The target was primosomal replication protein N from Betaproteobacteria, or possibly one domain of it. The site was a short helix together with the loops and strands beside it, and the binder was a nanobody.

Target sequence: MDTNRLTLTGVVAELEALRYTPAGVPLVGLRIRHESQQIEAGAARRVNVEMAAVAIGEMAQRISALPSGSRISVEGFLARKSQQSYQIVLHICSLKTV

Starting nanobody: QVQLVESGGGLVQPGGSLRLSCAASRSISGALGMGWYRQAPGKERESVASHYIGGSILYADSVKGRFTISRDNAKNTVYLQMNSLKPEDTAVYYCTTKDPGEKDNSWGQGTQVTVSS

In silico complex, binder last:
Amino acid sequence: MDTNRLTLTGVVAELEALRYTPAGVPLVGLRIRHESQQIEAGAARRVNVEMAAVAIGEMAQRISALPSGSRISVEGFLARKSQQSYQIVLHICSLKTV
Amino acid sequence: QVQLVESGGGLVQPGGSLRLSCAASRSISGALGMGWYRQAPGKERESVASHYIGGSILYADSVKGRFTISRDNAKNTVYLQMNSLKPEDTAVYYCTTKDPGEKDNSWGQGTQVTVSS
């Protein structure tokens, strides 16, 4: 079975309002701005990325309440934004705040 | 919009207890979240305890087991019971809330907690 787990630390850059699916499930979208220094092929590399992310259910309720500019650590999995899209979104399954 | 007023801070010896209160100027029953943040000199503001819509609670690892957040919707008040206090808990403690449809959180003015011999 293939694995799909991503851990990311960053700052909440954009946070959408909490909304609900037709089935009543809470849903929220956000962008996480990440900066780090990484070692790749033996050399240091500065990394800057803004990651599109989404949360559903209880996690959406927690995420929607975050103050602007919160520093967070998240874990989740990657998936397409939709079946018709090649855009990748992080689905957040766990959250820690700093 | 909403006004938040913290109280209950003060000077206490290590191992002591304090109970912080945060009174809101309007109903808190529908808030997306309510909680406590703290800021020590020279440090960034950090989350201490949060009580979310739907009933879940999150504590910072550094306070888990020692602090308890609770709320009284009838009084529009959220509490932070702080036990087994340590010098590292010294900070200004801020209450915050976020209602549905608000752009960002509302914050209180803060209450000082000092843990010292």

Residues are numbered sequentially along each chain, not by an antibody scheme. Nothing was measured in a laboratory: every structure and every effect was computed. Each trial altered the best design so far, called the reference, and was judged against it. At the start, the binder's CDR1 and CDR2 lay against the target's helix, from Glu58 to Ala65, while CDR3 and the framework reached the stretch around the target's Pro67.

The first trial made p.Ser56Tyr in CDR2, where the serine had hydrogen-bonded to the target's Glu58 and Arg62. The variant was predicted to bind far worse. It had no reliable docked position, perhaps because a large ring could not replace those short polar links in this setting.

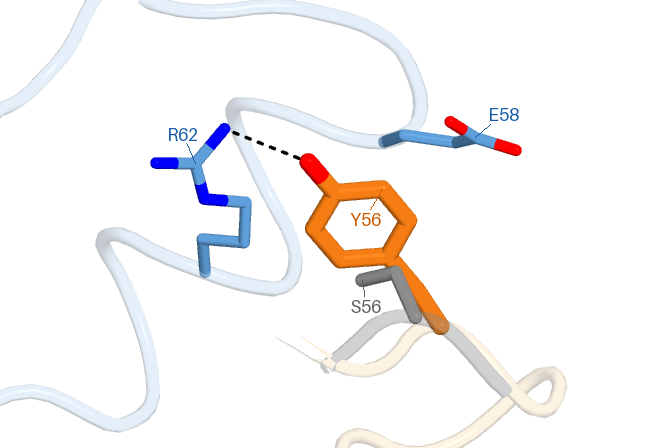
The p.Ser56Tyr change beside target Glu58 and Arg62, with the old side chain gray, the new one orange and target residues blue. In every panel, a dashed line is a polar contact in that particular model; the text goes by what most predictions agree on, which may be fewer bonds.

Trial 2 paired p.Ser56Tyr with p.Ile53Arg, also in CDR2, replacing an isoleucine that rested on the target's Gln61. Together they were predicted to weaken binding greatly. The placement was again uncertain, and since the tyrosine alone had done as much, little could be learned about the arginine.

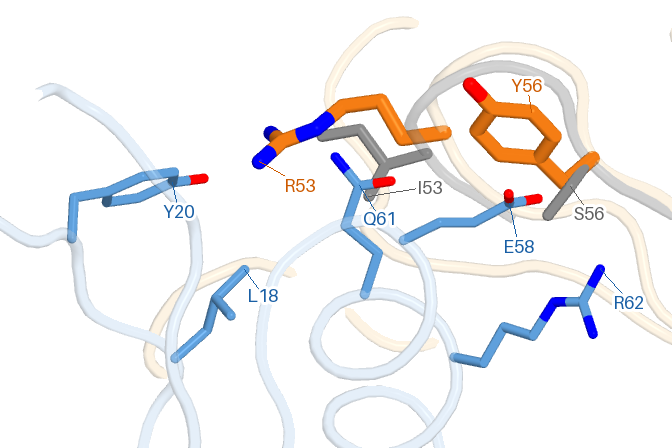
The p.Ser56Tyr and p.Ile53Arg changes, overlaid on the reference pose, near target Glu58, Gln61 and Arg62.

Trial 3 moved to CDR3 with p.Asn105Phe, at an asparagine lying against the target's Pro67. This variant was predicted to bind much worse, and no dependable complex emerged. Aromatic rings often stack well on proline, but there may have been too little room here.

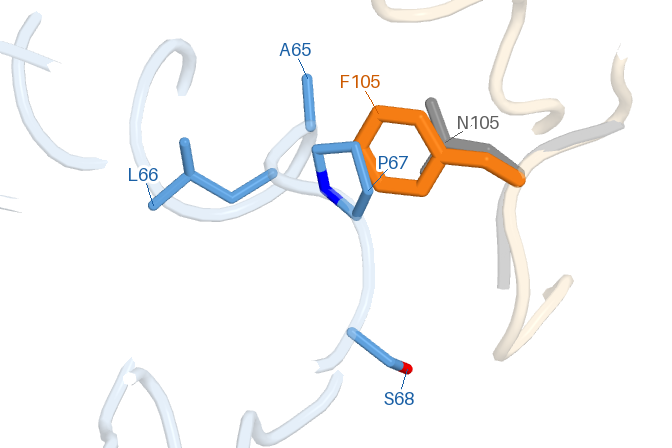
The p.Asn105Phe change, overlaid on the reference pose, near target Ala65, Leu66, Pro67 and Ser68.

Trial 4 combined p.Lys98Arg and p.Asn105Ser in CDR3. The lysine had touched the target's Ala65 and hydrogen-bonded to the backbone of Ser64 and Leu66, while the asparagine met Pro67. The pair was predicted to weaken binding. Serine kept the proline contact, but arginine lost the Ser64 bond. Lysine's compact charged tip may better suit the carbonyls exposed at a helix end, although neither change was tested alone.

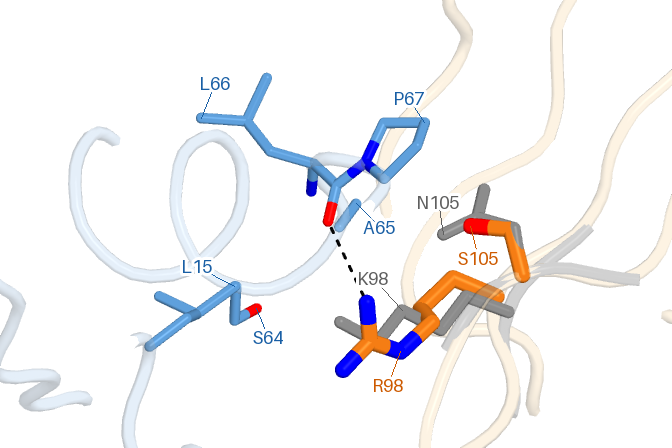
The p.Lys98Arg and p.Asn105Ser changes beside target Ser64, Ala65, Leu66 and Pro67.

In trial 5, p.Leu32Ile altered a CDR1 leucine that sat on the target's Ser64 and Ala65. The variant was predicted to bind worse. Isoleucine touched the same residues, but the binder's Lys98 lost its bond to the target's Leu66. Branching closer to the backbone may have subtly disturbed the fit.

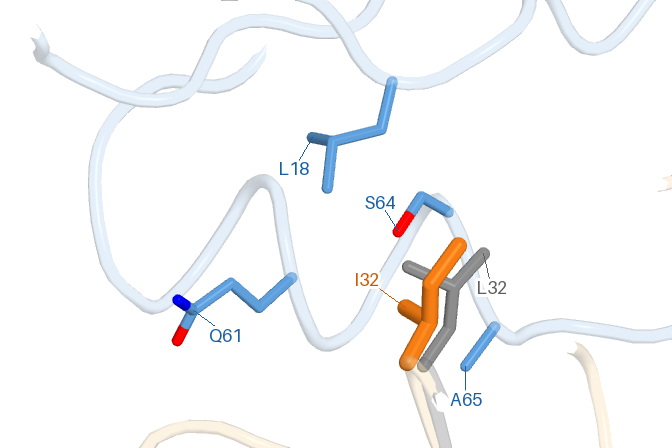
The p.Leu32Ile change beside target Ser64 and Ala65.

Trial 6 made p.Tyr52Phe and p.Ile53Arg in CDR2. The tyrosine had leaned on the target's Arg62 and Ala65, and the isoleucine on Gln61. This combination was predicted to bind better and became the reference. Phenylalanine kept both contacts, while arginine only grazed the target's Tyr20 and Gln61. Removing a hydroxyl may have made the ring easier to bury, but the credit could not be divided between the changes.

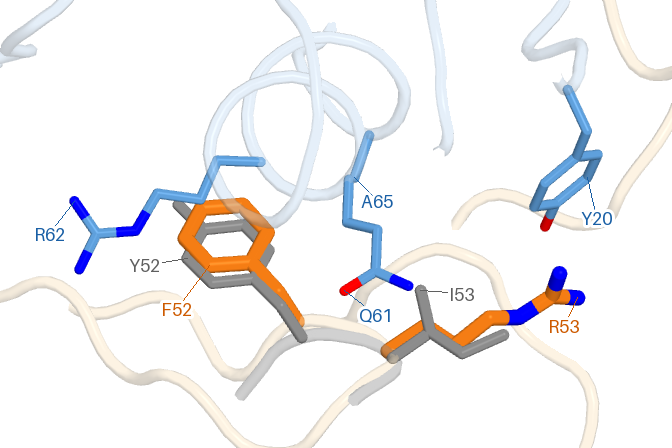
The p.Tyr52Phe and p.Ile53Arg changes near target Tyr20, Gln61, Arg62 and Ala65.

Trial 7 introduced p.Gly54Asp at a CDR2 glycine that scarcely reached the target's Gln61. It was predicted to strengthen binding and was carried forward. The aspartate formed a salt bridge with the target's Arg62, which probably outweighed its closeness to the like-charged Glu58. Elsewhere, the binder's Phe52 reached target Leu66 and its Asn105 bonded to the backbone of target Ala65, while hydrogen bonds from binder Ser56 to target Glu58 and from binder Asp104 to target Ser68 disappeared.

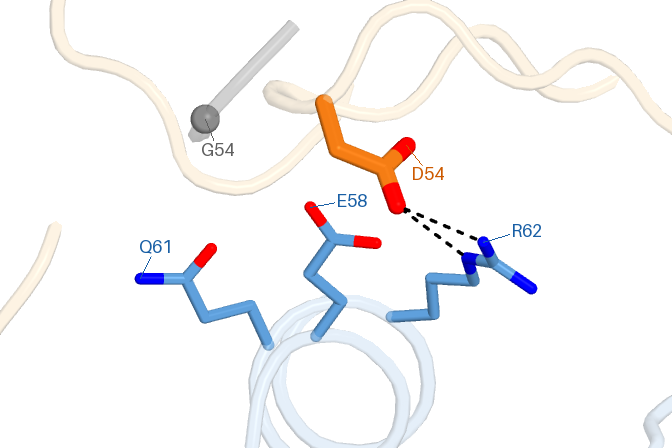
The p.Gly54Asp change beside target Glu58, Gln61 and Arg62.

In trial 8, p.Gly33Lys replaced a CDR1 glycine that brushed the target's Ala65. The change was predicted to weaken binding severely. The nanobody could not be placed with confidence, suggesting that a long, charged side chain did not fit so near the helix.

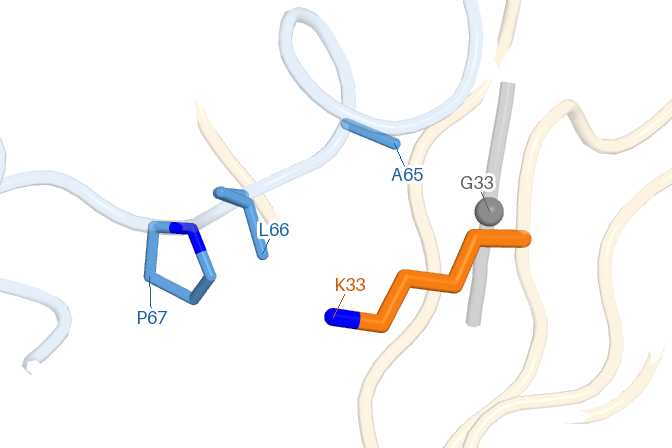
The p.Gly33Lys change near target Ala65, Leu66 and Pro67.

Trial 9 joined p.Leu32Pro with p.Gly33Leu. In this reference the leucine touched the target's Leu18, Ser64 and Ala65, and the glycine just reached Ala65. The variant was predicted to bind worse. Both new residues contacted only Ala65, which the binder's Phe52 no longer touched. Proline may have covered too little surface, or the new leucine may have crowded the ring aside.

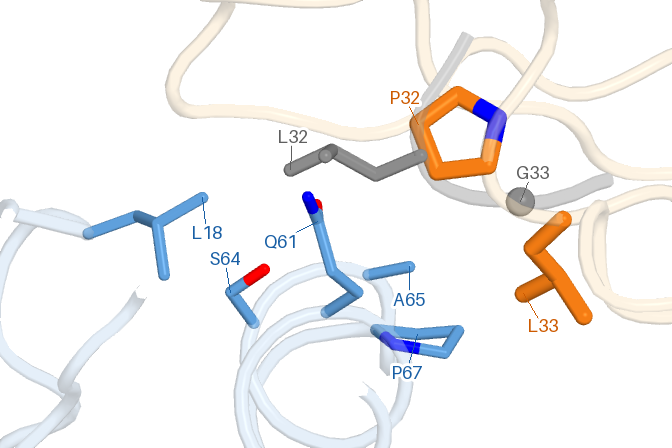
The p.Leu32Pro and p.Gly33Leu changes near target Leu18, Ser64 and Ala65.

Trial 10 made p.Ser56Tyr together with p.Asp99Phe. The serine now hydrogen-bonded only to the target's Arg62, and the CDR3 aspartate had no lasting target contact. The pair was predicted to strengthen binding, and this design became the reference. Tyrosine lay against Arg62 and bonded to the backbone of the target's Leu95, while Phe99 made no stable contact. The binder's Phe52 also reached Leu95, and its Lys98 traded contact with target Ala65 for a bond to target Leu66. Tyrosine may have been acceptable now because Asp54 engaged Arg62, though a contribution from Phe99 could not be excluded.

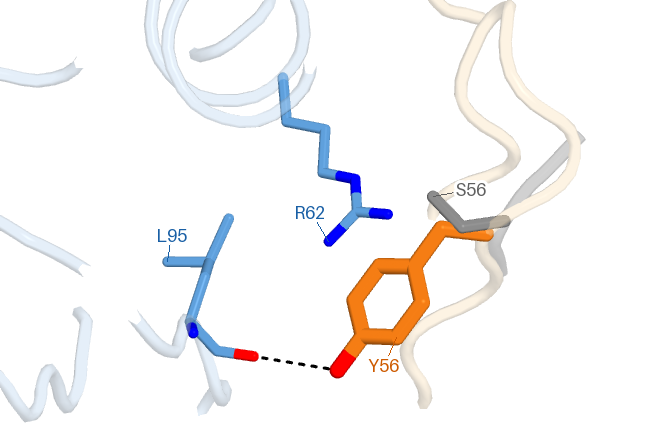
The p.Ser56Tyr change beside target Arg62 and Leu95.

Trial 11 combined p.Leu32Ile with p.Asp54Gly. The leucine had rested on the target's Ser64 and Ala65, and the aspartate had paired with Arg62 next to Glu58. The result was predicted to bind far worse. Isoleucine kept its contacts, but glycine made none that persisted. The binder's Phe52 and Tyr56 lost target Leu95, and its Tyr59 lost a backbone hydrogen bond to target Thr97. The salt bridge may have helped hold all of CDR2 in place, although the isoleucine had also been unfavorable alone.

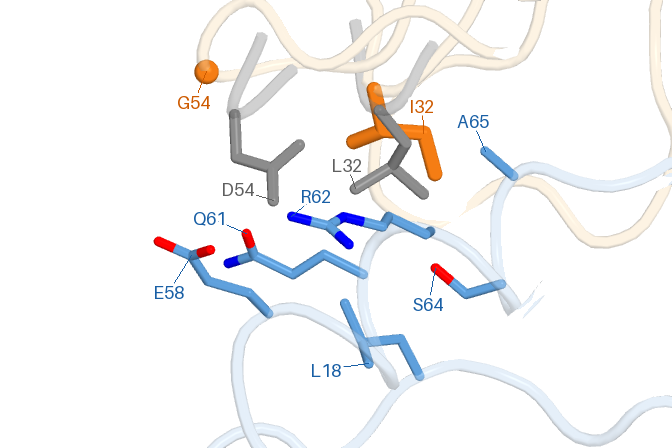
The p.Leu32Ile and p.Asp54Gly changes near target Glu58, Arg62, Ser64 and Ala65.

Trial 12 made p.Gly33Glu, at the glycine skimming the target's Ala65, and p.Tyr56Arg, at the tyrosine linking the target's Arg62 and Leu95. These changes were predicted to weaken binding sharply, leaving no trustworthy pose. Glutamate may have been too large for position 33, and arginine may have been repelled by Arg62. Either could have been responsible.

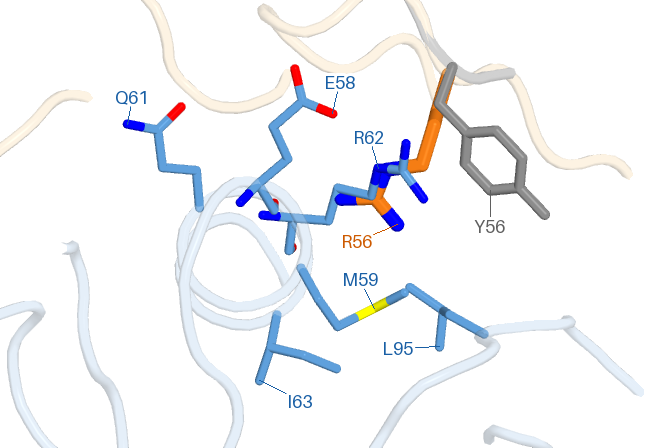
The p.Tyr56Arg change, overlaid on the reference pose, near target Glu58, Arg62 and Leu95.

In trial 13, p.Met34Ser in CDR1 and p.Glu102Asp in CDR3 replaced two residues without persistent target contacts. The variant was predicted to bind about as well as the reference and was not kept. Neither new residue engaged the target, which probably explained the indifference.

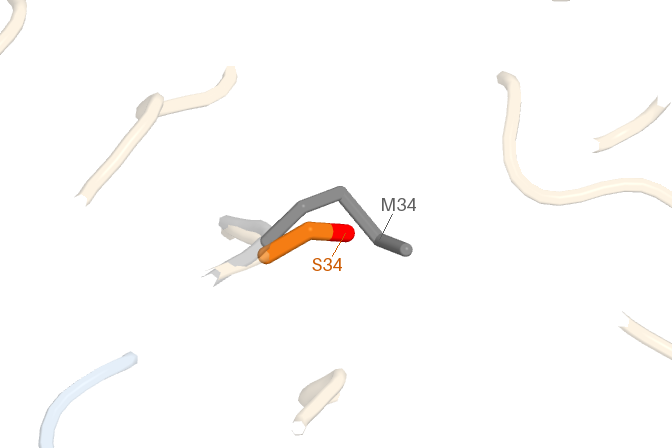
The p.Met34Ser change, with no target residue close enough to draw.

Trial 14 put p.Pro100Leu alongside p.Glu102Asp, at CDR3 positions that had no regular contact with the target. Predicted binding was essentially unchanged, so the reference stayed. The leucine did reach the target's Leu18, but this added hydrophobic contact brought no evident benefit.

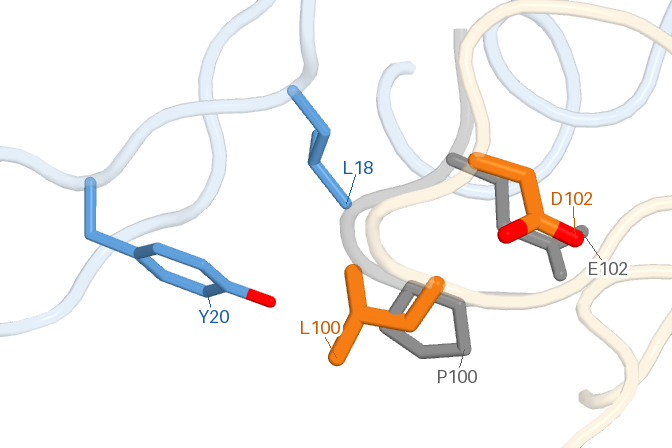
The p.Pro100Leu and p.Glu102Asp changes near target Leu18 and Tyr20.

Trial 15 tested p.Glu102Asp alone, shortening a side chain that stood clear of the target. It was predicted to leave binding much the same and was not adopted. The aspartate likewise stayed clear. As in the previous two trials, the binder's Lys98 exchanged its bond to target Leu66 for contact with target Ala65, so that bond seemed dispensable in this design.

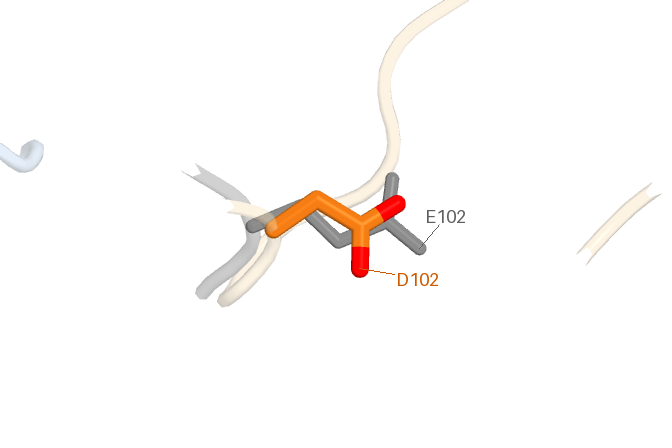
The p.Glu102Asp change, with no target residue close enough to draw.

Trial 16 made p.Leu32Phe and p.Asp54Phe, replacing the leucine on the target's Ser64 and Ala65 and the aspartate paired with Arg62. The variant was predicted to bind far worse, and its position on the target was unresolved. Losing the salt bridge and crowding the helix with rings were both plausible causes.

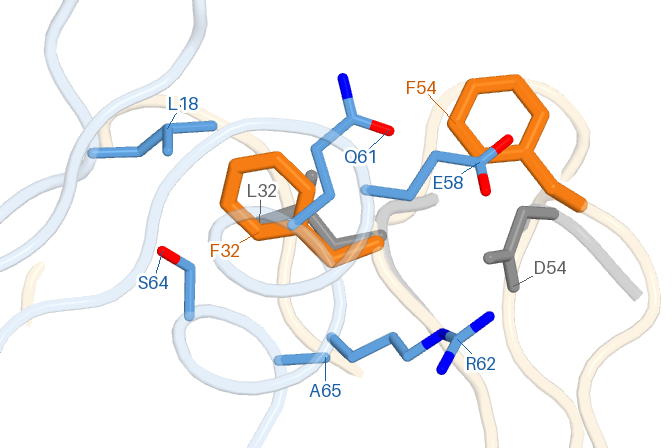
The p.Leu32Phe and p.Asp54Phe changes, overlaid on the reference pose, near target Glu58, Arg62, Ser64 and Ala65.

The best design overall came from trial 10 and carried p.Tyr52Phe, p.Ile53Arg, p.Gly54Asp, p.Ser56Tyr and p.Asp99Phe. It was predicted to bind far better than the starting nanobody, with a confidently modelled interface.

Final nanobody: QVQLVESGGGLVQPGGSLRLSCAASRSISGALGMGWYRQAPGKERESVASHFRDGYILYADSVKGRFTISRDNAKNTVYLQMNSLKPEDTAVYYCTTKFPGEKDNSWGQGTQVTVSS

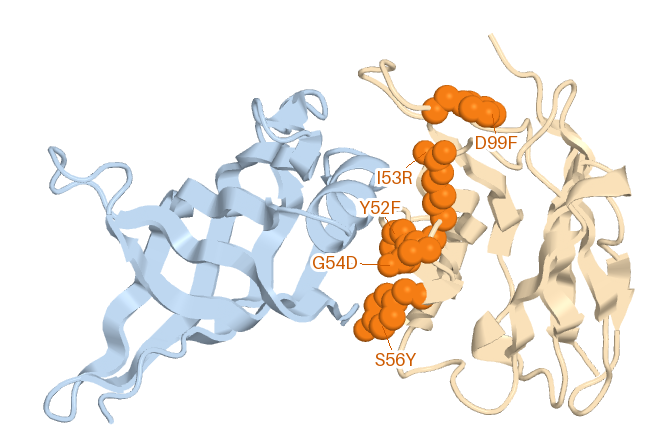
The whole final complex, with the target pale blue, the binder pale orange and side chains that differ from the start as orange spheres.

On this target, the predictions favored surrounding Arg62 with an acid at binder position 54 and aromatic rings at 52 and 56. Asp54 had the clearest support, having helped on its own. Phe52 and Tyr56 extended the interface to the target's Leu95, but each entered with a partner change, and Tyr56 was favored only in the later design. Along the helix, the preferred binder residues were leucine at 32, glycine at 33 and lysine at 98, bonding to the target's backbone. The binder's Asn105, Tyr37 and Trp107 covered the target's Pro67, while its Leu58 and Tyr59 met the stretch from target Leu95 to Thr97.

The predictions argued against a long side chain at binder position 33, a bulky ring at 105, replacing Leu32 or giving up the acid at 54, although several of those changes were tested only in pairs. The changes tried at binder positions 34, 100 and 102 offered no predicted gain.